# Recognition of an acyl carrier protein by a helical minibinder

The target, an acyl carrier protein from an unclassified Streptomyces, presents a patch of hydrophobic side chains bordered by acidic ones. An 88-residue minibinder covers this surface with its second and third helices. All structures and binding outcomes here are computed predictions, not experimental measurements.

Target sequence: MDPIFSTVVTCLHKVLAREVPIEPETSIISDLGLDSLQMIELLLTVEDALQVELDFENMDMDCLESVDAFCRFVSTKG

Starting binder: DPLLEAGFSPEEAEEYRRRMRESVLAALEIVAEHLIRKAKRITLAEARRRFRAAAKFLFKVFGVDAGDVAERVREIERRMLEEIRRRQ

A model of the two together, with the target as the first chain:
């Protein structure tokens, strides 16, 4: 299992406060339905867990269409 | 108006937009607190850049008109930068 994917899933479970099934194709926006507070908590929690600075300026909606897409964005350090 | 086309009454649409504005502002308070906690490892310019980038991202994702919240966002930013400066 990809360590970035595993970490992102853990962060998502923490932010959602339950362990819903999450797959690489799961949409962060459409399937999980994070609100703005949960979204920012996810991003900051991922930054802390991976010790990276996410590039919010270049983060677009495409990176939120699946957990896999988000993981790829995260692996480029934003 | 996409909310009216989706079946919201005008009153429901305005309440939805109001809630979204408040939610985004609350999220920006969280961003500000996060950056304040990094005060000794971040410059004021970097904190401002990160805060504004987060705001722009949240406005886009959650459909908030930046003009509708501009003064409140500037106040959150101003307070954040003052506190960071105080801790440096």
């Amino acid at each position: 299992m990809d360590p970035i994917f595993s970490t992102v899933v853990t962060c998502l479970h923490k932010v959602l406060a339950r362990e819903v099934p999450i797959e690489p194709e799961t949409s962060i926006i459409s399937d999980l339905g994070l609100d703005s507070l949960q979204m920012i908590e996810l991003l900051l929690t991922v930054e802390d867990a991976l010790q990276v600075e996410l590039d919010f300026e270049n983060m677009d909606m495409d990176c939120l269409e699946s957990v896999d897409a988000f993981c790829r964005f995260v692996s480029t350090k934003g | 108006d996409p909310l009216l086309e989706a079946g919201f009454s005008p009153e429901e649409a305005e309440e939805y937009r109001r809630r979204m504005r408040e939610s985004v502002l609350a999220a920006l308070e969280i961003v500000a607190e996060h950056l304040i906690r990094k005060a000794k490892r971040i410059t004021l310019a970097e904190a401002r850049r990160r805060f504004r980038a987060a705001a722009k991202f949240l406005f886009k994702v959650f459909g908030v008109d930046a003009g509708d919240v501009a003064e409140r966002v500037r106040e959150i930013e101003r307070r954040m930068l003052e506190e960071i400066r105080r801790r440096q």

On the target, Leu37, Met39, Ile40, Leu43, Leu44, Phe56, Met59, Met61 and Leu64 form the nonpolar patch, with Asp35, Ser36, Glu47, Glu53, Glu57 and Asp60 around it. Each design makes replacements in the incumbent, the best binder so far, and is compared with it.

## Val24→Ala/Ala27→Asn

The Val24→Ala/Ala27→Asn variant is predicted to bind far worse than the incumbent. In helix 2, Val24 only grazes target Ser36, while Ala27 nestles against target Ser36, Leu37 and Ile40. The variant has no reliable docked structure. A larger, polar asparagine may fit this niche poorly, though the two replacements cannot be separated.

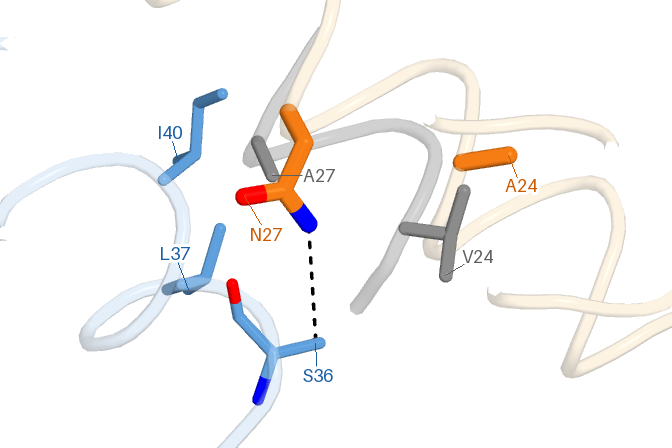
Ala27→Asn and Val24→Ala near target Ser36, Leu37 and Ile40, with old side chains gray, new ones orange and target residues blue. These views use one predicted model apiece and draw its polar contacts as dashes; the text counts only contacts that most of the models share.

## Val24→Leu/Leu58→Phe

Val24→Leu/Leu58→Phe is modelled as strongly affinity-lowering. Leu24 remains marginal to target Ser36. In helix 3, Leu58 lies against target Ser36 and Ile40, whereas Phe58 meets Met39 and Ile40. The binder loses its hydrogen bonds from Ser23 to target Ser36 and from Arg50 to the target Leu54 backbone, suggesting that added bulk shifts both helices.

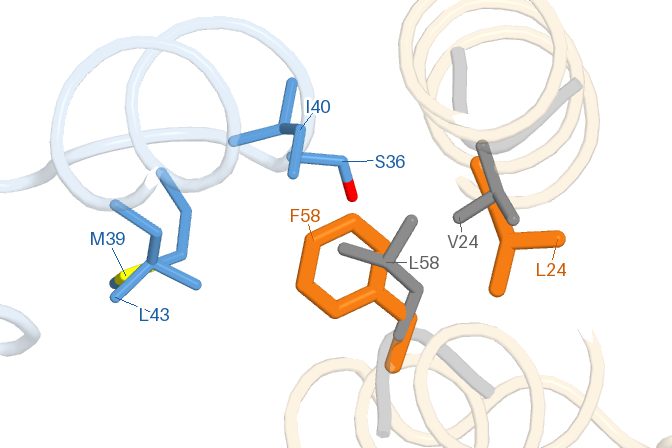
Leu58→Phe and Val24→Leu with target Ser36, Met39, Ile40 and Leu43.

## Arg49→Asn/Val61→Phe

With Arg49→Asn/Val61→Phe, the binder is expected to bind worse. Asn49 gives up the arginine's contact with target Glu57. Phe61 keeps the valine's partners, target Met61 and Leu64, and also reaches Ile29 and Met39. Either the ring crowds this site or the arginine is missed; broader contact does not guarantee a better fit.

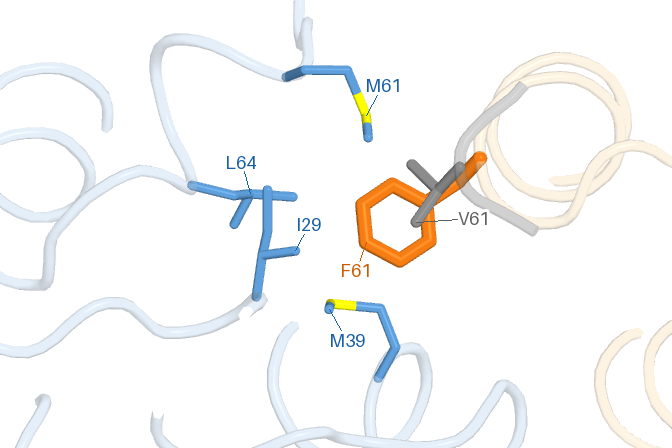
Val61→Phe among target Ile29, Met39, Met61 and Leu64.

## Ala26→Ile/Arg49→Ala

For Ala26→Ile/Arg49→Ala, the computed verdict is roughly neutral for binding, and the incumbent stays. Ala26 rests on target Leu37, which the larger isoleucine only brushes. Ala49 loses the contact with target Glu57. Arg49 therefore seems dispensable, making Phe61 the likelier liability in the previous design.

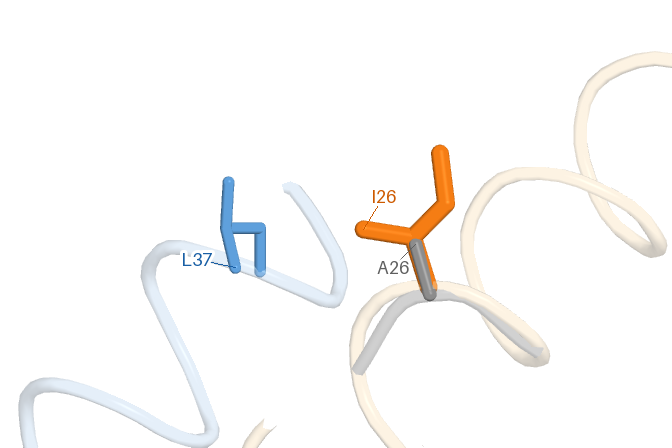
Ala26→Ile beside target Leu37.

## His34→Asn

The predicted consequence of His34→Asn is strengthened binding, and this design becomes the incumbent. Both side chains lie against target Leu44 from helix 2. The only new feature, an approach of binder Glu46 to the like-charged target Glu53, does not explain the gain. A smaller polar residue may simply sit more easily at this edge.

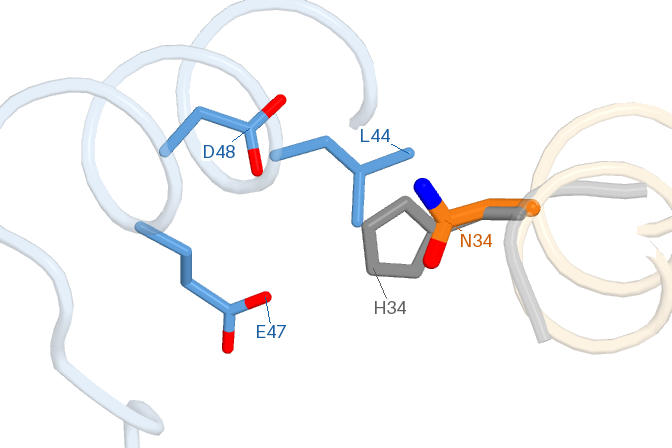
His34→Asn near target Leu44, Glu47 and Asp48.

## Asn34→Val/Lys60→Asn

Against this target, Asn34→Val/Lys60→Asn is predicted to be a far worse binder than the incumbent. Val34 still touches target Leu44. Position 60, in helix 3, trades glancing contact with target Met59 and Asp60 for glancing contact with Met61, and binder Arg50 comes off target Phe56. These modest changes hardly account for so large a drop.

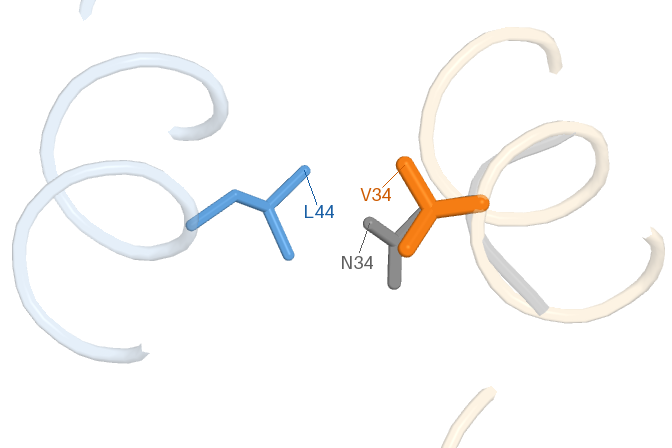
Asn34→Val beside target Leu44.

## Lys60→Arg

Lys60→Arg is modelled as affinity-preserving and is not carried forward. Where lysine skims target Met59 and Asp60, arginine donates a hydrogen bond to the Met59 backbone. Such a bond at the rim competes with water, which may be why it adds little.

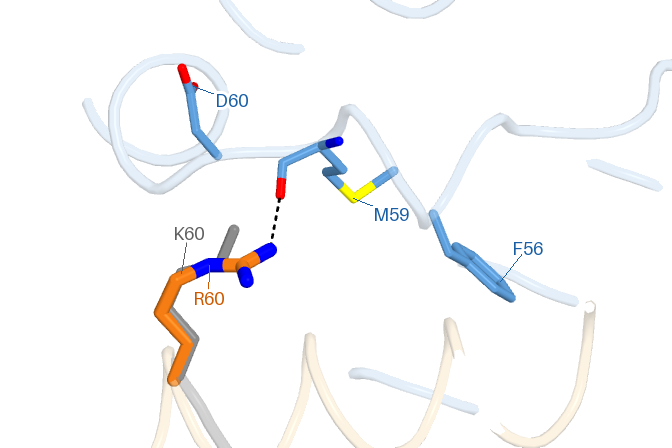
Lys60→Arg near target Phe56, Met59 and Asp60.

## Ala27→Tyr/Arg50→Glu

If Ala27→Tyr/Arg50→Glu is introduced, binding is expected to be far worse. Arg50, in helix 3, forms salt bridges with target Glu47 and Glu53, lies against Phe56 and hydrogen-bonds to the Leu54 backbone. No dependable complex emerges for the variant. Glutamate would face like charges, and tyrosine would probably overfill the alanine's niche beside target Ser36, Leu37 and Ile40; either could suffice.

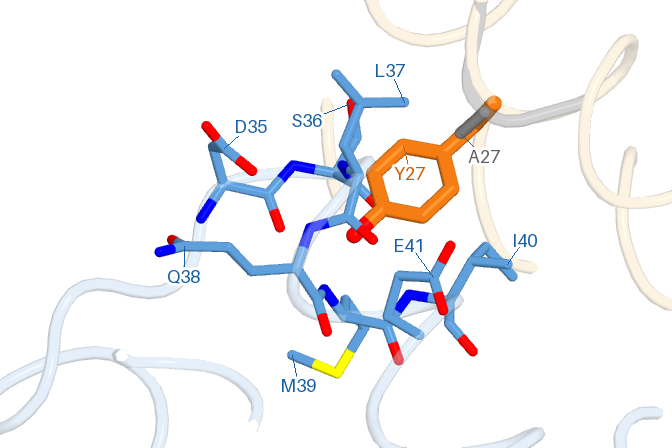
Ala27→Tyr, laid onto the earlier design's pose, beside target residues Asp35 through Glu41.

## Arg49→His/Phe57→Tyr

The computed verdict on Arg49→His/Phe57→Tyr is strongly destabilizing for binding. His49 hydrogen-bonds to target Glu57, which the arginine only skims. Phe57, in helix 3, sits among target Met39, Leu43, Met59 and Leu64. Tyr57 leaves Met39 and Leu43 and bonds to the target Asp60 backbone. Its hydroxyl plausibly draws the ring out of the hydrophobic pocket to find a polar partner.

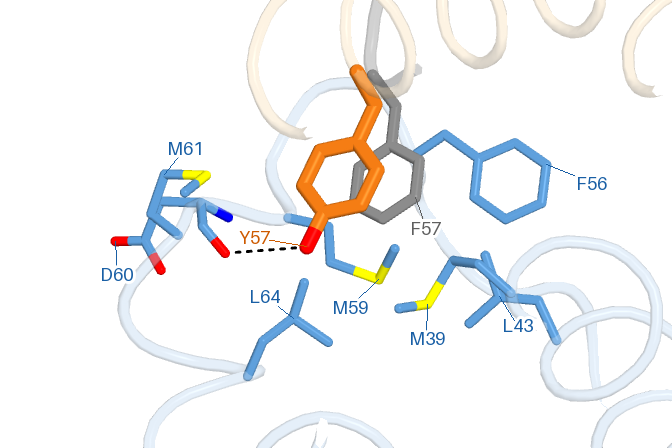
Phe57→Tyr with target Met39, Leu43, Phe56, Met59, Asp60, Met61 and Leu64.

## Lys60→Asp

Lys60→Asp leaves predicted binding about the same, and the incumbent stands. Aspartate loses the lysine's faint contacts with target Met59 and Asp60 and makes no lasting new ones. Since this position accepts either charge, suspicion for the Asn34→Val/Lys60→Asn result falls mainly on the valine, whose branching is less suited to a helix than most nonpolar side chains.

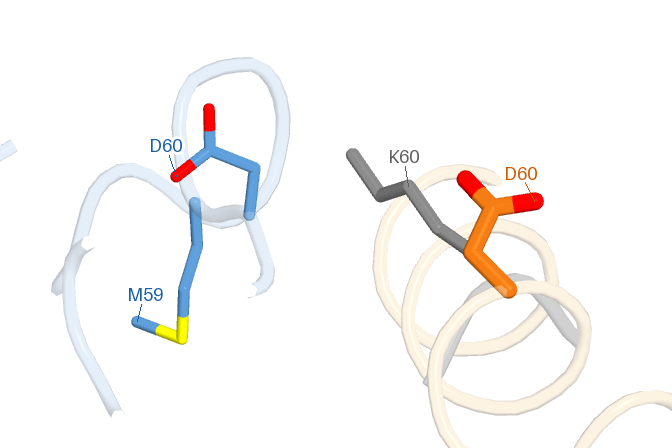
Lys60→Asp near target Met59 and Asp60.

## Ala53→Val/Phe57→Val

The Ala53→Val/Phe57→Val variant is predicted to be a far worse binder, and its placement on the target is uncertain. Ala53, in helix 3, lies close against target Phe56 and Glu57, where valine may be too bulky. At position 57, valine is probably too short to fill the pocket that phenylalanine occupies.

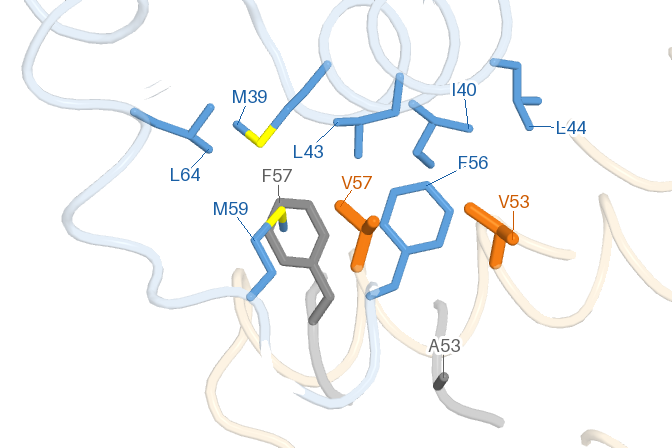
Phe57→Val and Ala53→Val with target Met39, Ile40, Leu43, Leu44, Phe56, Met59 and Leu64.

## Val31→Phe/Ile84→Val

Val31→Phe/Ile84→Val is modelled as affinity-enhancing, and both replacements enter the incumbent. Val31, in helix 2, reaches only target Ile40, whereas Phe31 spans Ile40, Leu44 and Phe56. Binder Lys38 also gains a salt bridge to target Glu47, and binder Glu46 no longer crowds target Glu53. Position 84, in helix 4, has no persistent target contact with either residue, so the ring's coverage of nonpolar surface is the likelier cause, although it is not tested alone.

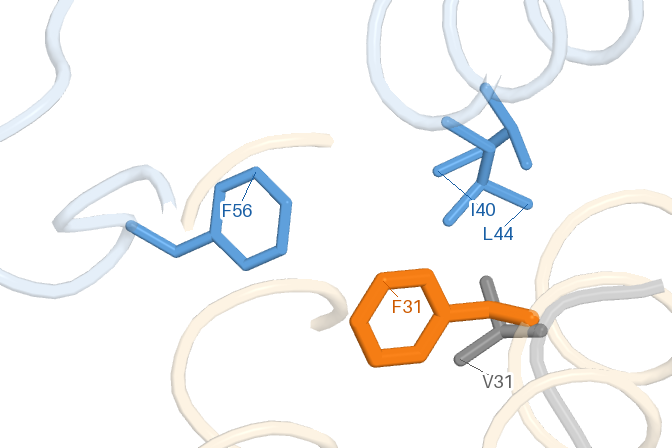
Val31→Phe with target Ile40, Leu44 and Phe56.

## Glu46→His/Lys60→Arg

With Glu46→His/Lys60→Arg, the binder is expected to bind better, and this design becomes the incumbent. Glu46, in helix 3, has no stable target partner; His46 rests against target Glu53 and hydrogen-bonds to it. Arg60 exchanges the lysine's contact with target Met61 for a bond to the Met59 backbone, while binder Arg49 loses a salt bridge to target Glu57. Because Lys60→Arg alone is neutral in an earlier background, replacing an acid with a hydrogen-bond donor at position 46 probably matters more.

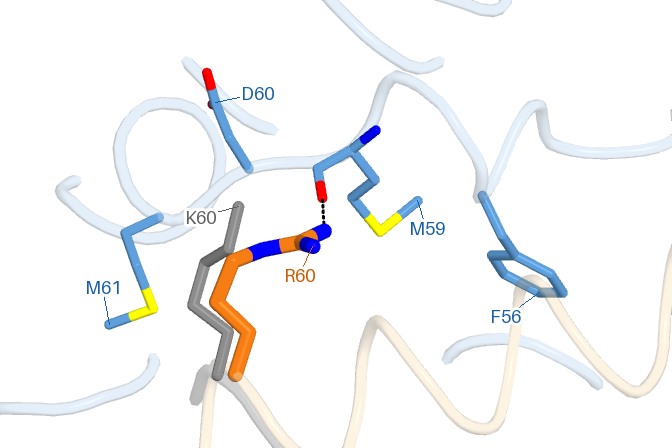
Lys60→Arg with target Phe56, Met59, Asp60 and Met61.

## Ala27→Val/Ala53→Gly

The computed verdict on Ala27→Val/Ala53→Gly is destabilizing for binding. Val27 retains the alanine's partners, target Ser36, Leu37 and Ile40, but Gly53 scarcely reaches target Phe56 and Glu57. Binder Lys56 gains a salt bridge to target Glu57, while Lys38 loses its bridge to target Glu47, Ile30 leaves target Ile40, and Ser23 loses its backbone bond to target Ser36. Valine may wedge helix 2 outward, and glycine may loosen helix 3.

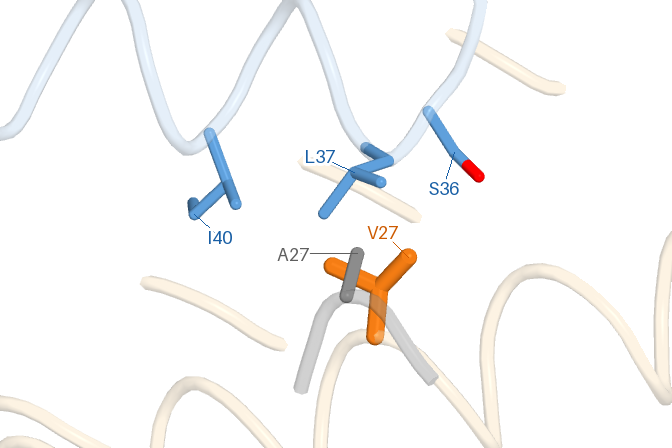
Ala27→Val against target Ser36, Leu37 and Ile40.

## Ser9→Thr/Ser23→Ile

The predicted consequence of Ser9→Thr/Ser23→Ile is essentially preserved binding, and neither replacement is kept. Position 9 lies in a loop and engages the target with neither residue. In helix 2, Ile23 loses the serine's side-chain hydrogen bond to target Ser36, keeps the backbone one and leans on target Leu37. Nonpolar contact may offset the lost bond.

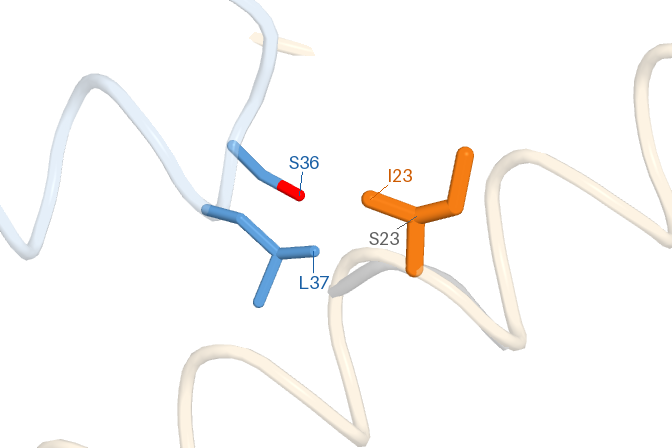
Ser23→Ile beside target Ser36 and Leu37.

## Arg50→Ile/Phe57→Tyr

Relative to the incumbent, Arg50→Ile/Phe57→Tyr is predicted to bind far worse, with no credible docked arrangement. Isoleucine can supply neither the arginine's salt bridge to target Glu47 nor its bond to the Leu54 backbone. Tyrosine again brings a hydroxyl to the hydrophobic pocket, so the loss cannot be assigned to one replacement.

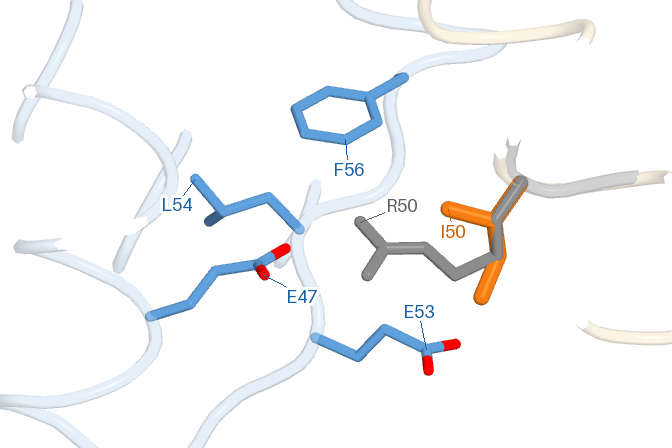
Arg50→Ile, laid onto the earlier design's pose, near target Glu47, Glu53, Leu54 and Phe56.

## Ser23→Ala/Arg50→Leu

Ser23→Ala/Arg50→Leu is modelled as strongly affinity-lowering, and its position on the target is unresolved. Alanine removes the hydroxyl that bonds to target Ser36, and leucine removes the charge that pairs with target Glu47. Since the design with Ile23 tolerates losing that hydroxyl, the missing arginine is the more probable cause.

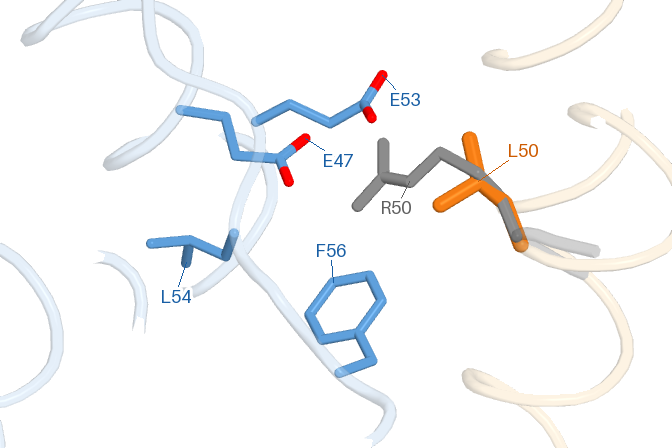
Arg50→Leu, laid onto the earlier design's pose, near target Glu47, Glu53, Leu54 and Phe56.

## The final design

The best design overall carries Val31→Phe/His34→Asn/Glu46→His/Lys60→Arg/Ile84→Val. It is predicted to bind far better than the starting binder, and its interface is modelled with confidence.

Final binder: DPLLEAGFSPEEAEEYRRRMRESVLAALEIFAENLIRKAKRITLAHARRRFRAAAKFLFRVFGVDAGDVAERVREIERRMLEEVRRRQ

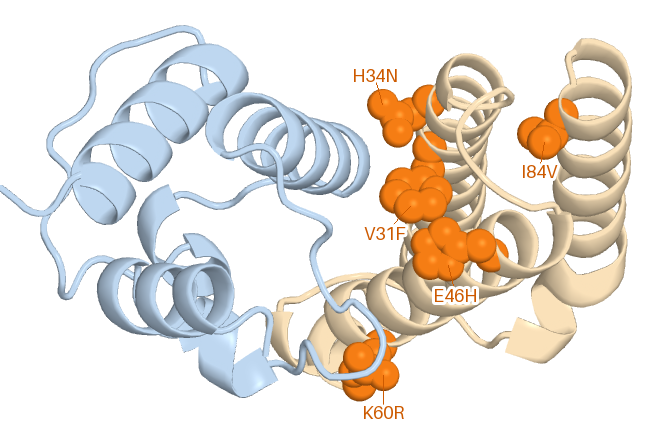
The final complex, with the target pale blue, the binder pale orange and side chains that differ from the start as orange spheres.

## What this target asks of a binder

The predictions favor a closely fitted hydrophobic center, although most evidence comes from paired replacements. Binder Phe57 fills the pocket of target Met39, Leu43, Met59 and Leu64, and Phe31 covers target Ile40, Leu44 and Phe56. Around them, the binder does best with alanine at 27 and 53, leucine at 58 and valine at 61. Binder Ile30, Ala54 and Phe62 complete the packing but are never varied.

At the acidic rim, the predictions favor cations and hydrogen-bond donors. Binder Arg50 appears central, linking target Glu47 with the Leu54 backbone. Lys38 also pairs with target Glu47, His46 bonds to target Glu53, and a small polar Asn34 suits the edge by target Leu44. Binder positions 23, 26, 49 and 60 seem more permissive.

The changes to avoid, by these predictions, are loss of Arg50, tyrosine or valine at 57, larger residues at 27, aromatic rings at 58 or 61, valine at 34, and valine or glycine at 53.